The binder covered a patch on an HTH arsR-type domain-containing protein from Pseudomonadota, where the end of one helix and its following loop lay beside another helix. This surface mixed leucines and histidines with acidic side chains.

Target sequence: MIFREPDQPQVIPALKVLGEANRLRILCELGLECRPVTDVITATGMGQSNVSFHLRVLREAGFVRAERRGPFIYYCLADPELLHILHDLKQWLDTRQALVAGMDHQLSRPTRPPSAGARTKGG

Starting minibinder, 90 residues: GIRIESLSVIPLPGTNRFAGRIRFIDKDGKRLKAFAEFKEKDGHYRYKLIAIQDENGNPVPLSEYKDALRERAKIMEETVRELDEELRAQ

Folding the sequences together gives this model.
């Protein structure tokens, strides 16, 4: 049983870490390559202390790893599969929202078709 | 040689980069995953191999499959270009 309450201690903390918008932005901004903190600050527009705090939370949870390159610290995803897991969850959620919107349209109120989001092809 | 089973591609928001996951089978029937970035510049999508994992998620040295995957890079780059064009047309 994957989610039996006392026997799955890693899932709830992981979901709590991932359930924060700034941390998700940082994960997407890192992508598959390693980047220094200054690049993350510039790309996200977040403050330095805010970025550093979230990277520490991500690193302590095992989602990113730190790598020293001379005087700089670079951050990388610990496992590139994480982005595809998150994307699959988003795709599943988008499908559920489209089904709910379609049911509302059929029952009484016109609703706009589900918005066209980013799509994955082939996979 | 290798046989590619699938290519899953995710655009990285606000960037010209795409995160790809390539599921493939090697000559011995072993199933593996490769992770690569594709970077768009002037209509071209440059492949860069980042990591390879076995089906249990354990890292595999890039040197074991780097050349075989490189032989397929042009086809994968074209697939990413087609996906990017579809996304931009929305």
């Amino acid at each position: 049983m994957i989610f039996r309450e006392p026997d799955q201690p890693q899932v709830i903390p992981a979901l709590k870490v991932l359930g924060e918008a700034n941390r998700l932005r940082i994960l997407c901004e890192l992508g598959l390559e390693c980047r220094p903190v200054t690049d993350v600050i510039t790309a996200t527009g977040m403050g330095q202390s805010n970025v550093s705090f979230h990277l520490r939370v991500l690193r302590e949870a095992g989602f990113v790893r730190a790598e020293r390159r001379g005087p700089f610290i670079y951050y990388c995803l610990a496992d590139p599969e994480l982005l595809h897991i998150l994307h699959d969850l988003k795709q599943w959620l988008d499908t559920r929202q489209a089904l709910v919107a379609g049911m509302d349209h059929q029952l009484s109120r016109p609703t706009r078709p589900p918005s066209a989001g980013a799509r994955t092809k082939g996979g | 040689g290798i046989r590619i089973e699938s290519l899953s591609v995710i655009p990285l928001p606000g960037t010209n980069r795409f995160a790809g996951r390539i599921r493939f089978i090697d000559k011995d029937g072993k199933r593996l995953k490769a992770f690569a970035e594709f970077k768009e510049k002037d209509g071209h999508y440059r492949y860069k191999l980042i990591a390879i994992q076995d089906e249990n998620g354990n890292p595999v040295p890039l040197s074991e499959y780097k050349d075989a995957l490189r032989e397929r890079a042009k086809i994968m780059e074209e697939t990413v270009r087609e996906l990017d064009e579809e996304l931009r047309a929305q």

The binder's four strands lay across target Leu32 and Glu33 in the loop and target Pro80, Glu81, Leu83, His84 and His87 in the neighbouring helix. All structures and outcomes here were computed, and no affinity was measured. Each round changed the parent sequence, meaning the best design up to that point.

## Round 1: G20D and E37Q

Binder Gly20 lay at the fringe of target Leu32 and His84, while binder Glu37 rested on Leu32 and hydrogen-bonded to its backbone, close to the like charge of target Glu33. With G20D and E37Q, the modelled interface deteriorated sharply, and the binder could not be placed reliably. An aspartate may have fitted poorly in a glycine's space, although this round did not separate the changes.

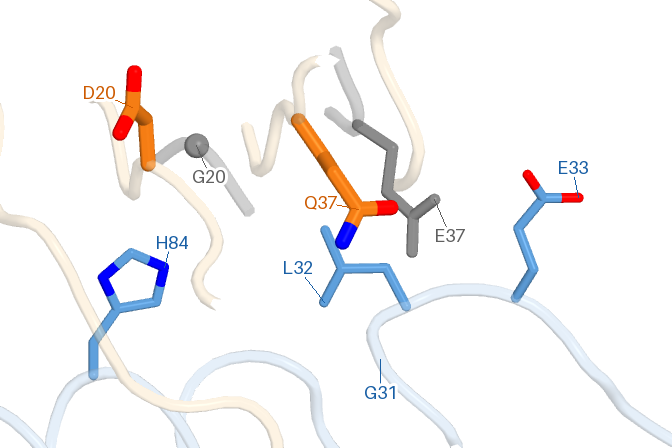
G20D and E37Q laid onto the parent's pose near target Leu32, Glu33 and His84, with old side chains gray, new ones orange and target residues blue. Here and below, any dashes link polar atoms that lie close in one sampled model; the text goes by what most predictions agree on, which may be fewer bonds.

## Round 2: S8D

S8D replaced a first-strand serine that only grazed target His84. The modelled interface was essentially unchanged. The aspartate remained just as peripheral, which probably explained the indifference, and it was not kept.

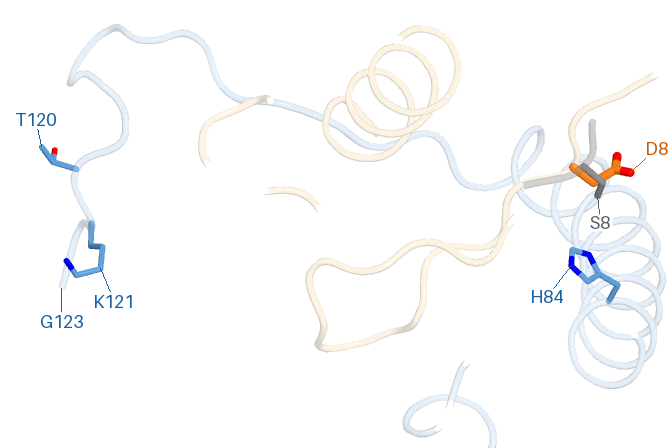
S8D with target His84, Thr120, Lys121 and Gly123.

## Round 3: E86W

Glu86, in the binder's helix, had no consistent target contact before E86W. The modelled interface held roughly level. The pose shifted and the tryptophan lay against target Arg112, Pro113 and Pro114, but these contacts brought no evident benefit, and the parent sequence stayed.

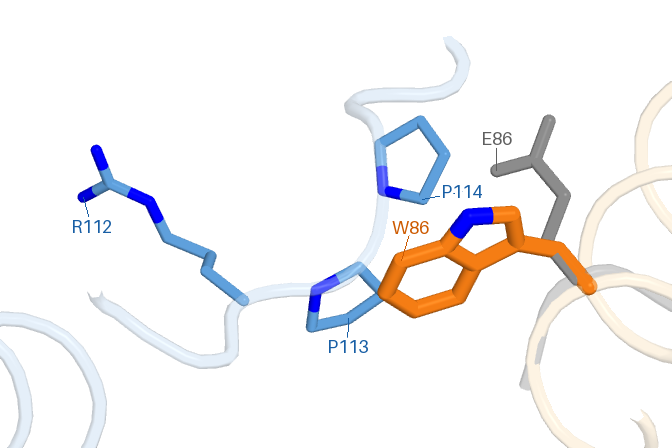
E86W with target Arg112, Pro113 and Pro114, the old binder laid onto the new pose.

## Round 4: F35Y

F35Y added a hydroxyl to a third-strand ring that sat against target Pro80, Glu81 and His84. The modelled interface neither improved nor deteriorated appreciably. Tyrosine kept those contacts and hydrogen-bonded to Glu81, perhaps only repaying the cost of taking its hydroxyl out of water. The change was not adopted in this round.

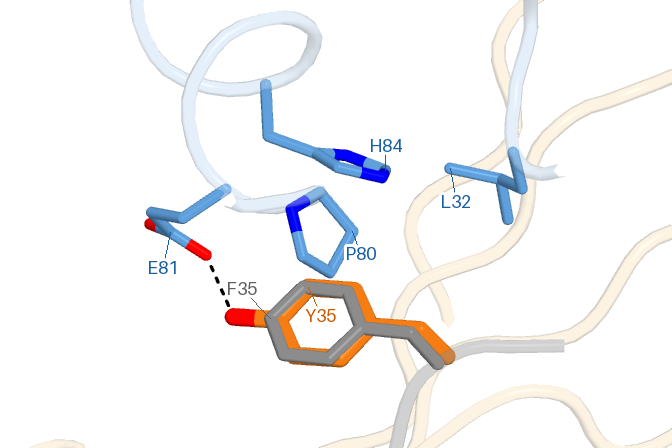
F35Y with target Leu32, Pro80, Glu81 and His84.

## Round 5: R17K and I50R

Binder Arg17 hydrogen-bonded to the backbone of target Glu29, near the like charge of target Arg35, and binder Ile50 leaned on target Leu32 and Glu33. R17K with I50R left the modelled interface much as it was, and the pair was set aside. Both new residues formed salt bridges with Glu33, but binder Lys48 lost its own and binder Glu37 let go of Leu32, so gains and losses may have cancelled.

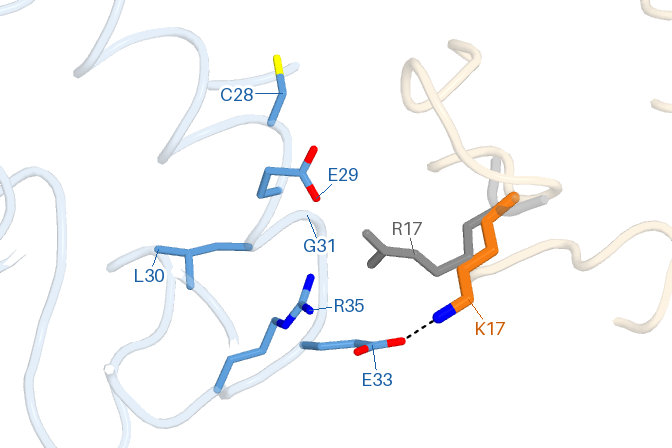
R17K with target Glu29, Glu33 and Arg35.

## Round 6: I10T and E37R

I10T shortened a first-strand side chain nestled against target Leu83, His84 and His87, and E37R reversed a charge beside target Leu32 and Glu33. The modelled interface deteriorated severely, leaving no dependable pose. Lost nonpolar packing or the arginine's bulk could each have been responsible.

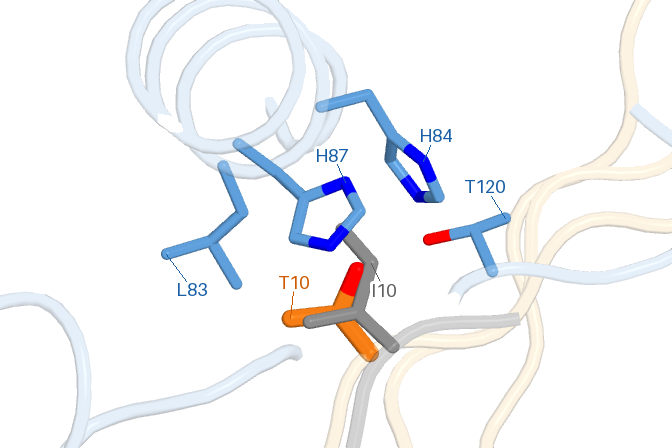
I10T laid onto the parent's pose, with target Leu83, His84 and His87.

## Round 7: F35Q and Q90H

F35Q removed the ring that covered target Pro80, Glu81 and His84, while Q90H altered the binder's last residue, which had no lasting contact. A large deterioration of the modelled interface followed, and the binder's placement became uncertain. Loss of the ring was the likelier cause, though it was not tested alone.

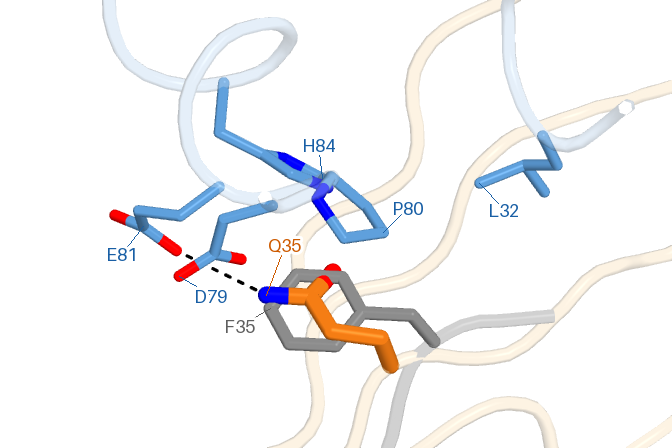
F35Q with target Pro80, Glu81 and His84.

## Round 8: F35Y and E37Q

F35Y and E37Q altered the ring over target Pro80, Glu81 and His84 and the acid beside target Leu32 and Glu33. The modelled interface improved, and both changes entered the parent sequence.

In a shifted pose, binder Tyr35 hydrogen-bonded to Glu81 and binder Gln37 to Glu33. Binder Arg17 also replaced Lys48 as the salt-bridge partner of Glu33. Since F35Y alone had been neutral, E37Q appeared to make the difference, at least alongside tyrosine, plausibly by exchanging charge repulsion for a hydrogen bond.

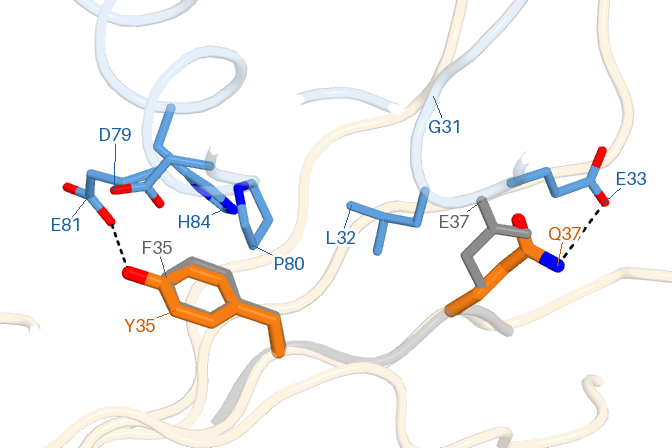
F35Y and E37Q with target Leu32, Glu33, Pro80, Glu81 and His84.

## Round 9: I50R

Binder Ile50, on the fourth strand, now touched only target Leu32. With I50R alone, the modelled interface improved greatly, and the change was carried forward. Arginine also lay against Leu32, so the contacts did not explain the gain. Its charge may have suited the acidic surroundings, but any benefit seemed to depend on context, given the neutral result alongside R17K in the starting design.

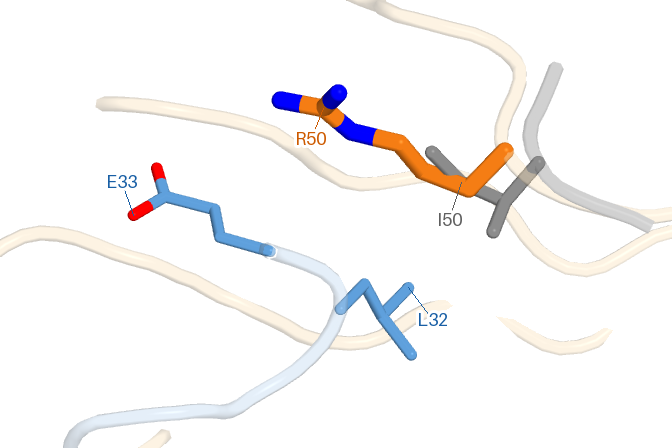
I50R with target Leu32 and Glu33.

## Round 10: A36I and E77R

A36I enlarged a third-strand residue that just brushed target Leu32, and E77R reversed a helix charge with no regular target partner. The modelled interface improved, making this variant the parent sequence. Neither residue gained contacts, but binder Pro11 met target His87, binder Thr15 met target Glu29, and binder Arg23 formed a salt bridge with target Glu81. The effect was probably indirect and could not be assigned to either change.

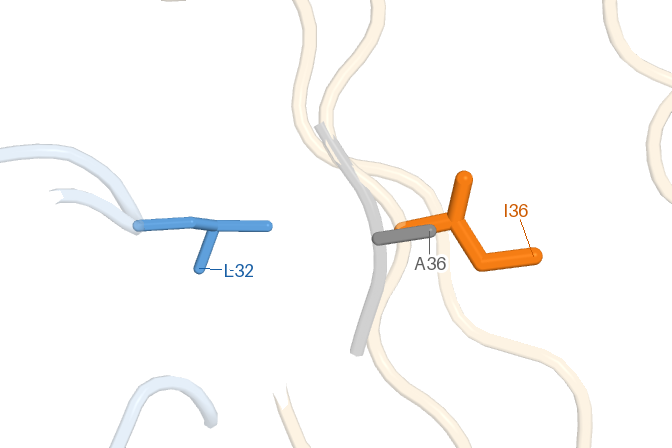
A36I with target Leu32, the old binder laid onto the new pose.

## Round 11: E5K and T15Y

Binder Glu5 skimmed target Gly122 and Gly123, and binder Thr15, in a loop, rested on target Glu29. Under E5K and T15Y, the modelled interface deteriorated. Neither replacement held a contact, and binder Pro11 left target His87, although new contacts formed elsewhere. The bulky tyrosine may have rearranged the loop, but the charge reversal could also have contributed.

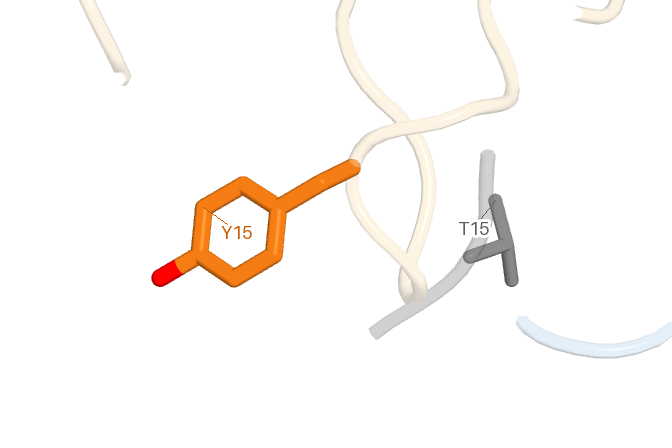
T15Y, with the old binder laid onto the new pose and no target residue near enough to be drawn.

## Round 12: R17K

R17K replaced an arginine that by now hydrogen-bonded to the backbones of target Cys28 and Glu29 and formed salt bridges with target Glu29 and Glu33. Little changed in the quality of the modelled interface, and arginine was retained. Lysine preserved the Glu29 backbone bond and the Glu33 bridge, suggesting that either long, positive side chain could serve.

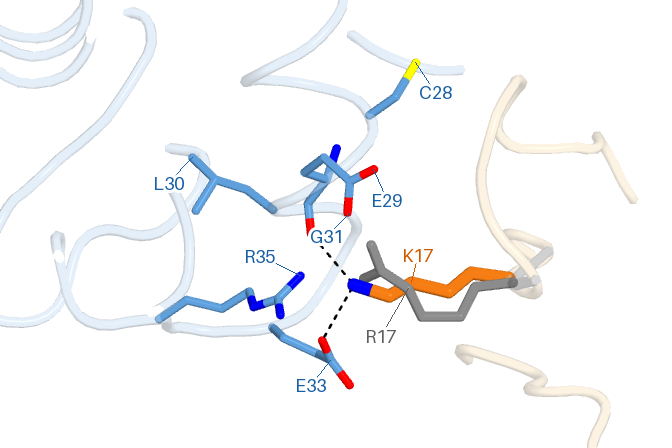
R17K with target Cys28, Glu29, Glu33 and Arg35.

## Round 13: V9K and E86D

V9K and E86D altered two partners of Arg119 in the target's tail: binder Val9 paired with it backbone to backbone, and binder Glu86 formed a salt bridge. The modelled interface deteriorated markedly, and both contacts vanished. Lysine may have repelled the arginine, or the shorter aspartate may have failed to reach it. The earlier tolerance of E86W, before this bridge existed, could not settle which.

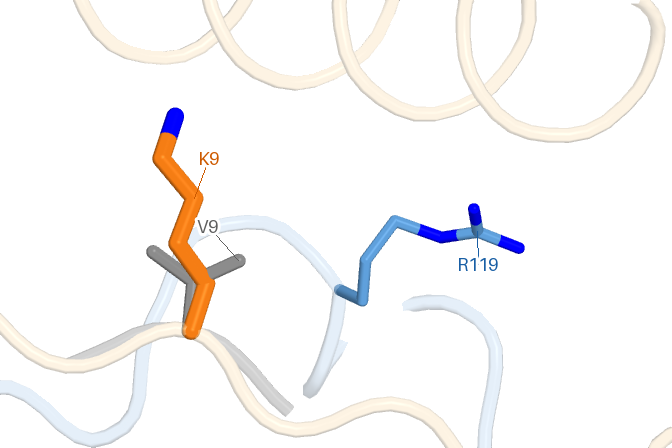
V9K with target Arg119.

## Round 14: L7H and Q53L

Binder Leu7 shared a backbone hydrogen bond with target Lys121, and binder Gln53 hydrogen-bonded to target Asp79. After L7H and Q53L, the modelled interface remained comparable, and neither was kept. Histidine maintained the backbone bond and added packing against Lys121, whereas leucine lost the Asp79 bond, which was apparently dispensable or compensated.

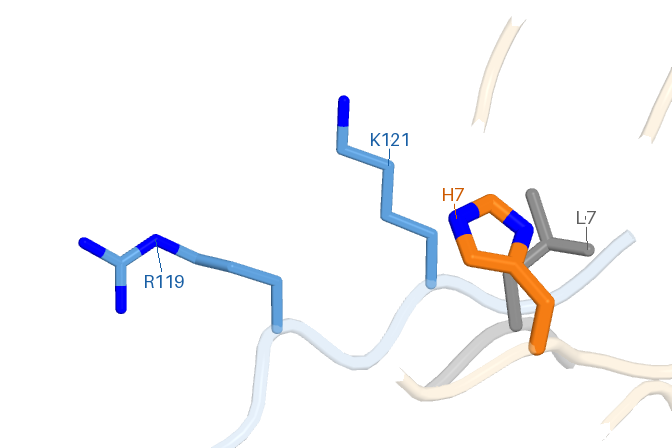
L7H with target Arg119 and Lys121.

## Round 15: I10N and P11K

I10N and P11K put polar residues where binder Ile10 had covered target Leu83, His84 and His87, and binder Pro11 had touched His87. The modelled interface deteriorated steeply. Asparagine hydrogen-bonded to His84 and still touched His87 but lost Leu83, lysine found no partner, and binder Ala19 left target Leu32. As in round 6, the result suggested a need for nonpolar bulk at position 10, without isolating it.

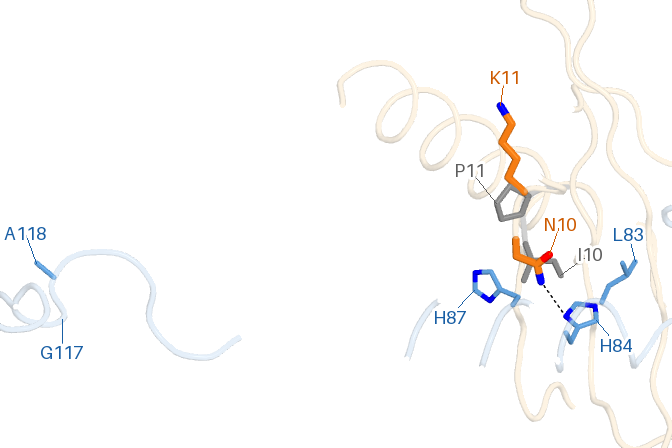
I10N and P11K with target Leu83, His84 and His87.

## Round 16: L12S and K33L

Binder Leu12 lay against target Leu83, and binder Lys33 formed a salt bridge with target Glu81. L12S and K33L made the modelled interface deteriorate greatly. Both contacts disappeared, and binder Thr15 and Arg17 disengaged from target Glu29. Losing either the hydrophobic contact or the charge pair could have loosened the fit.

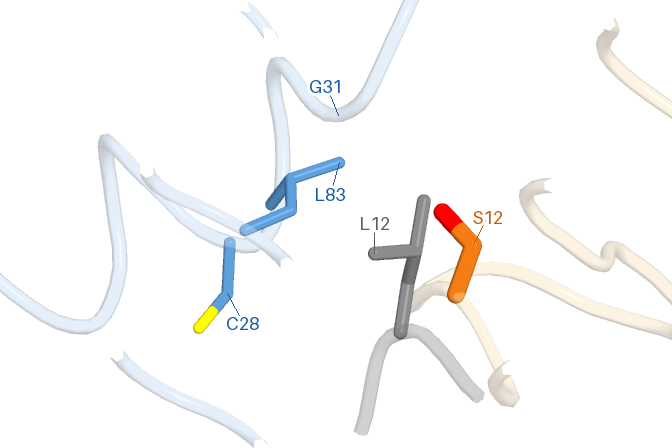
L12S with target Cys28, Gly31 and Leu83.

## Round 17: L7M and P13E

L7M changed the backbone partner of target Lys121, and P13E replaced a loop proline resting on target Cys28. The modelled interface fared about the same, so the parent sequence stood. Methionine held no stable contact and glutamate only grazed target Cys28 and Lys90, implying that the original edge contacts contributed little.

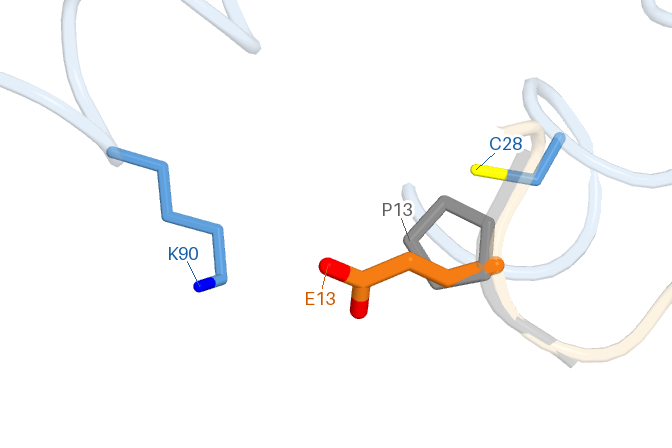
P13E with target Cys28 and Lys90.

## Round 18: G14N and Y35M

Binder Gly14 scarcely reached target Glu29, whereas binder Tyr35 spanned target Leu32, Pro80 and Glu81 and hydrogen-bonded to the last. With G14N and Y35M, the modelled interface deteriorated. Asparagine stayed marginal, methionine retained only Pro80, and binder Gln53 lost its bond to target Asp79. A flexible chain probably could not replace the broad ring, though losing the loop glycine may also have mattered.

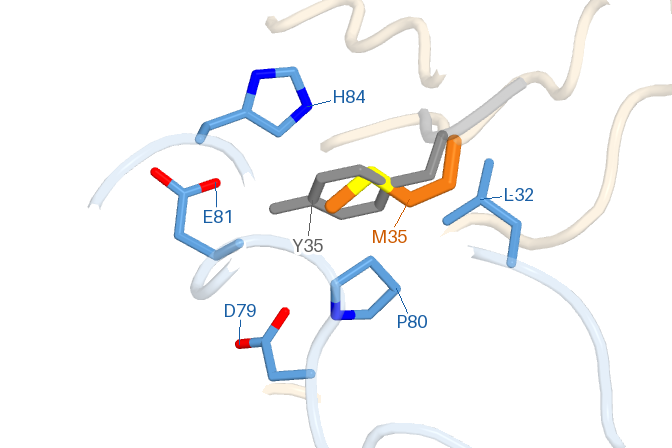
Y35M with target Leu32, Asp79, Pro80 and Glu81.

## What the predictions favored

The best design came from round 10 and carried F35Y, A36I, E37Q, I50R and E77R. Its interface was confidently predicted and greatly improved over the start.

Final sequence: GIRIESLSVIPLPGTNRFAGRIRFIDKDGKRLKAYIQFKEKDGHYRYKLRAIQDENGNPVPLSEYKDALRERAKIMRETVRELDEELRAQ

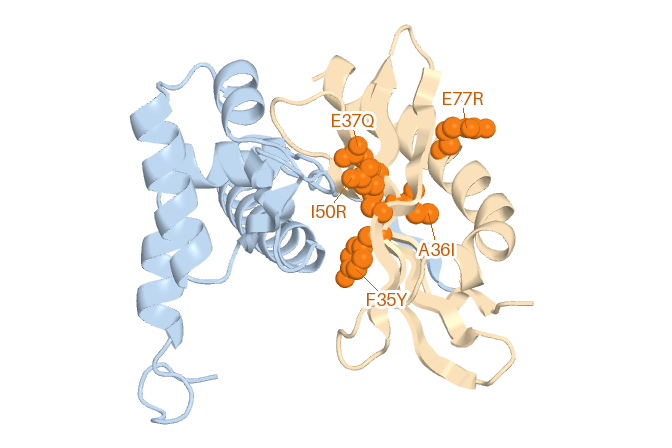
The final complex, with the target pale blue, the binder pale orange and side chains that differ from the start as orange spheres.

The predictions favored a nonpolar centre, with binder Ile10 and Leu12 against target Leu83, binder Ala19 against target Leu32, and an aromatic ring at binder position 35 over target Pro80 and Glu81. Around it, they favored positive or neutral polar partners for the target's acids. Binder Arg21, Arg23 and Lys33 paired with Glu81, arginine or lysine at binder position 17 served Glu29 and Glu33, and binder Gln37 hydrogen-bonded to Glu33. In that setting, arginine was strongly preferred to isoleucine at binder position 50. The target's tail was held at Arg119 by the backbone of binder Val9 and the charge of binder Glu86.

Binder positions 7, 8, 13 and 53 tolerated the replacements tried. The predictions argued against an acid at position 20 or 37, polar residues at 10 or 12, loss of the ring at 35, and disruption of the contacts with target Glu81 or Arg119, although these cautions rested largely on paired changes.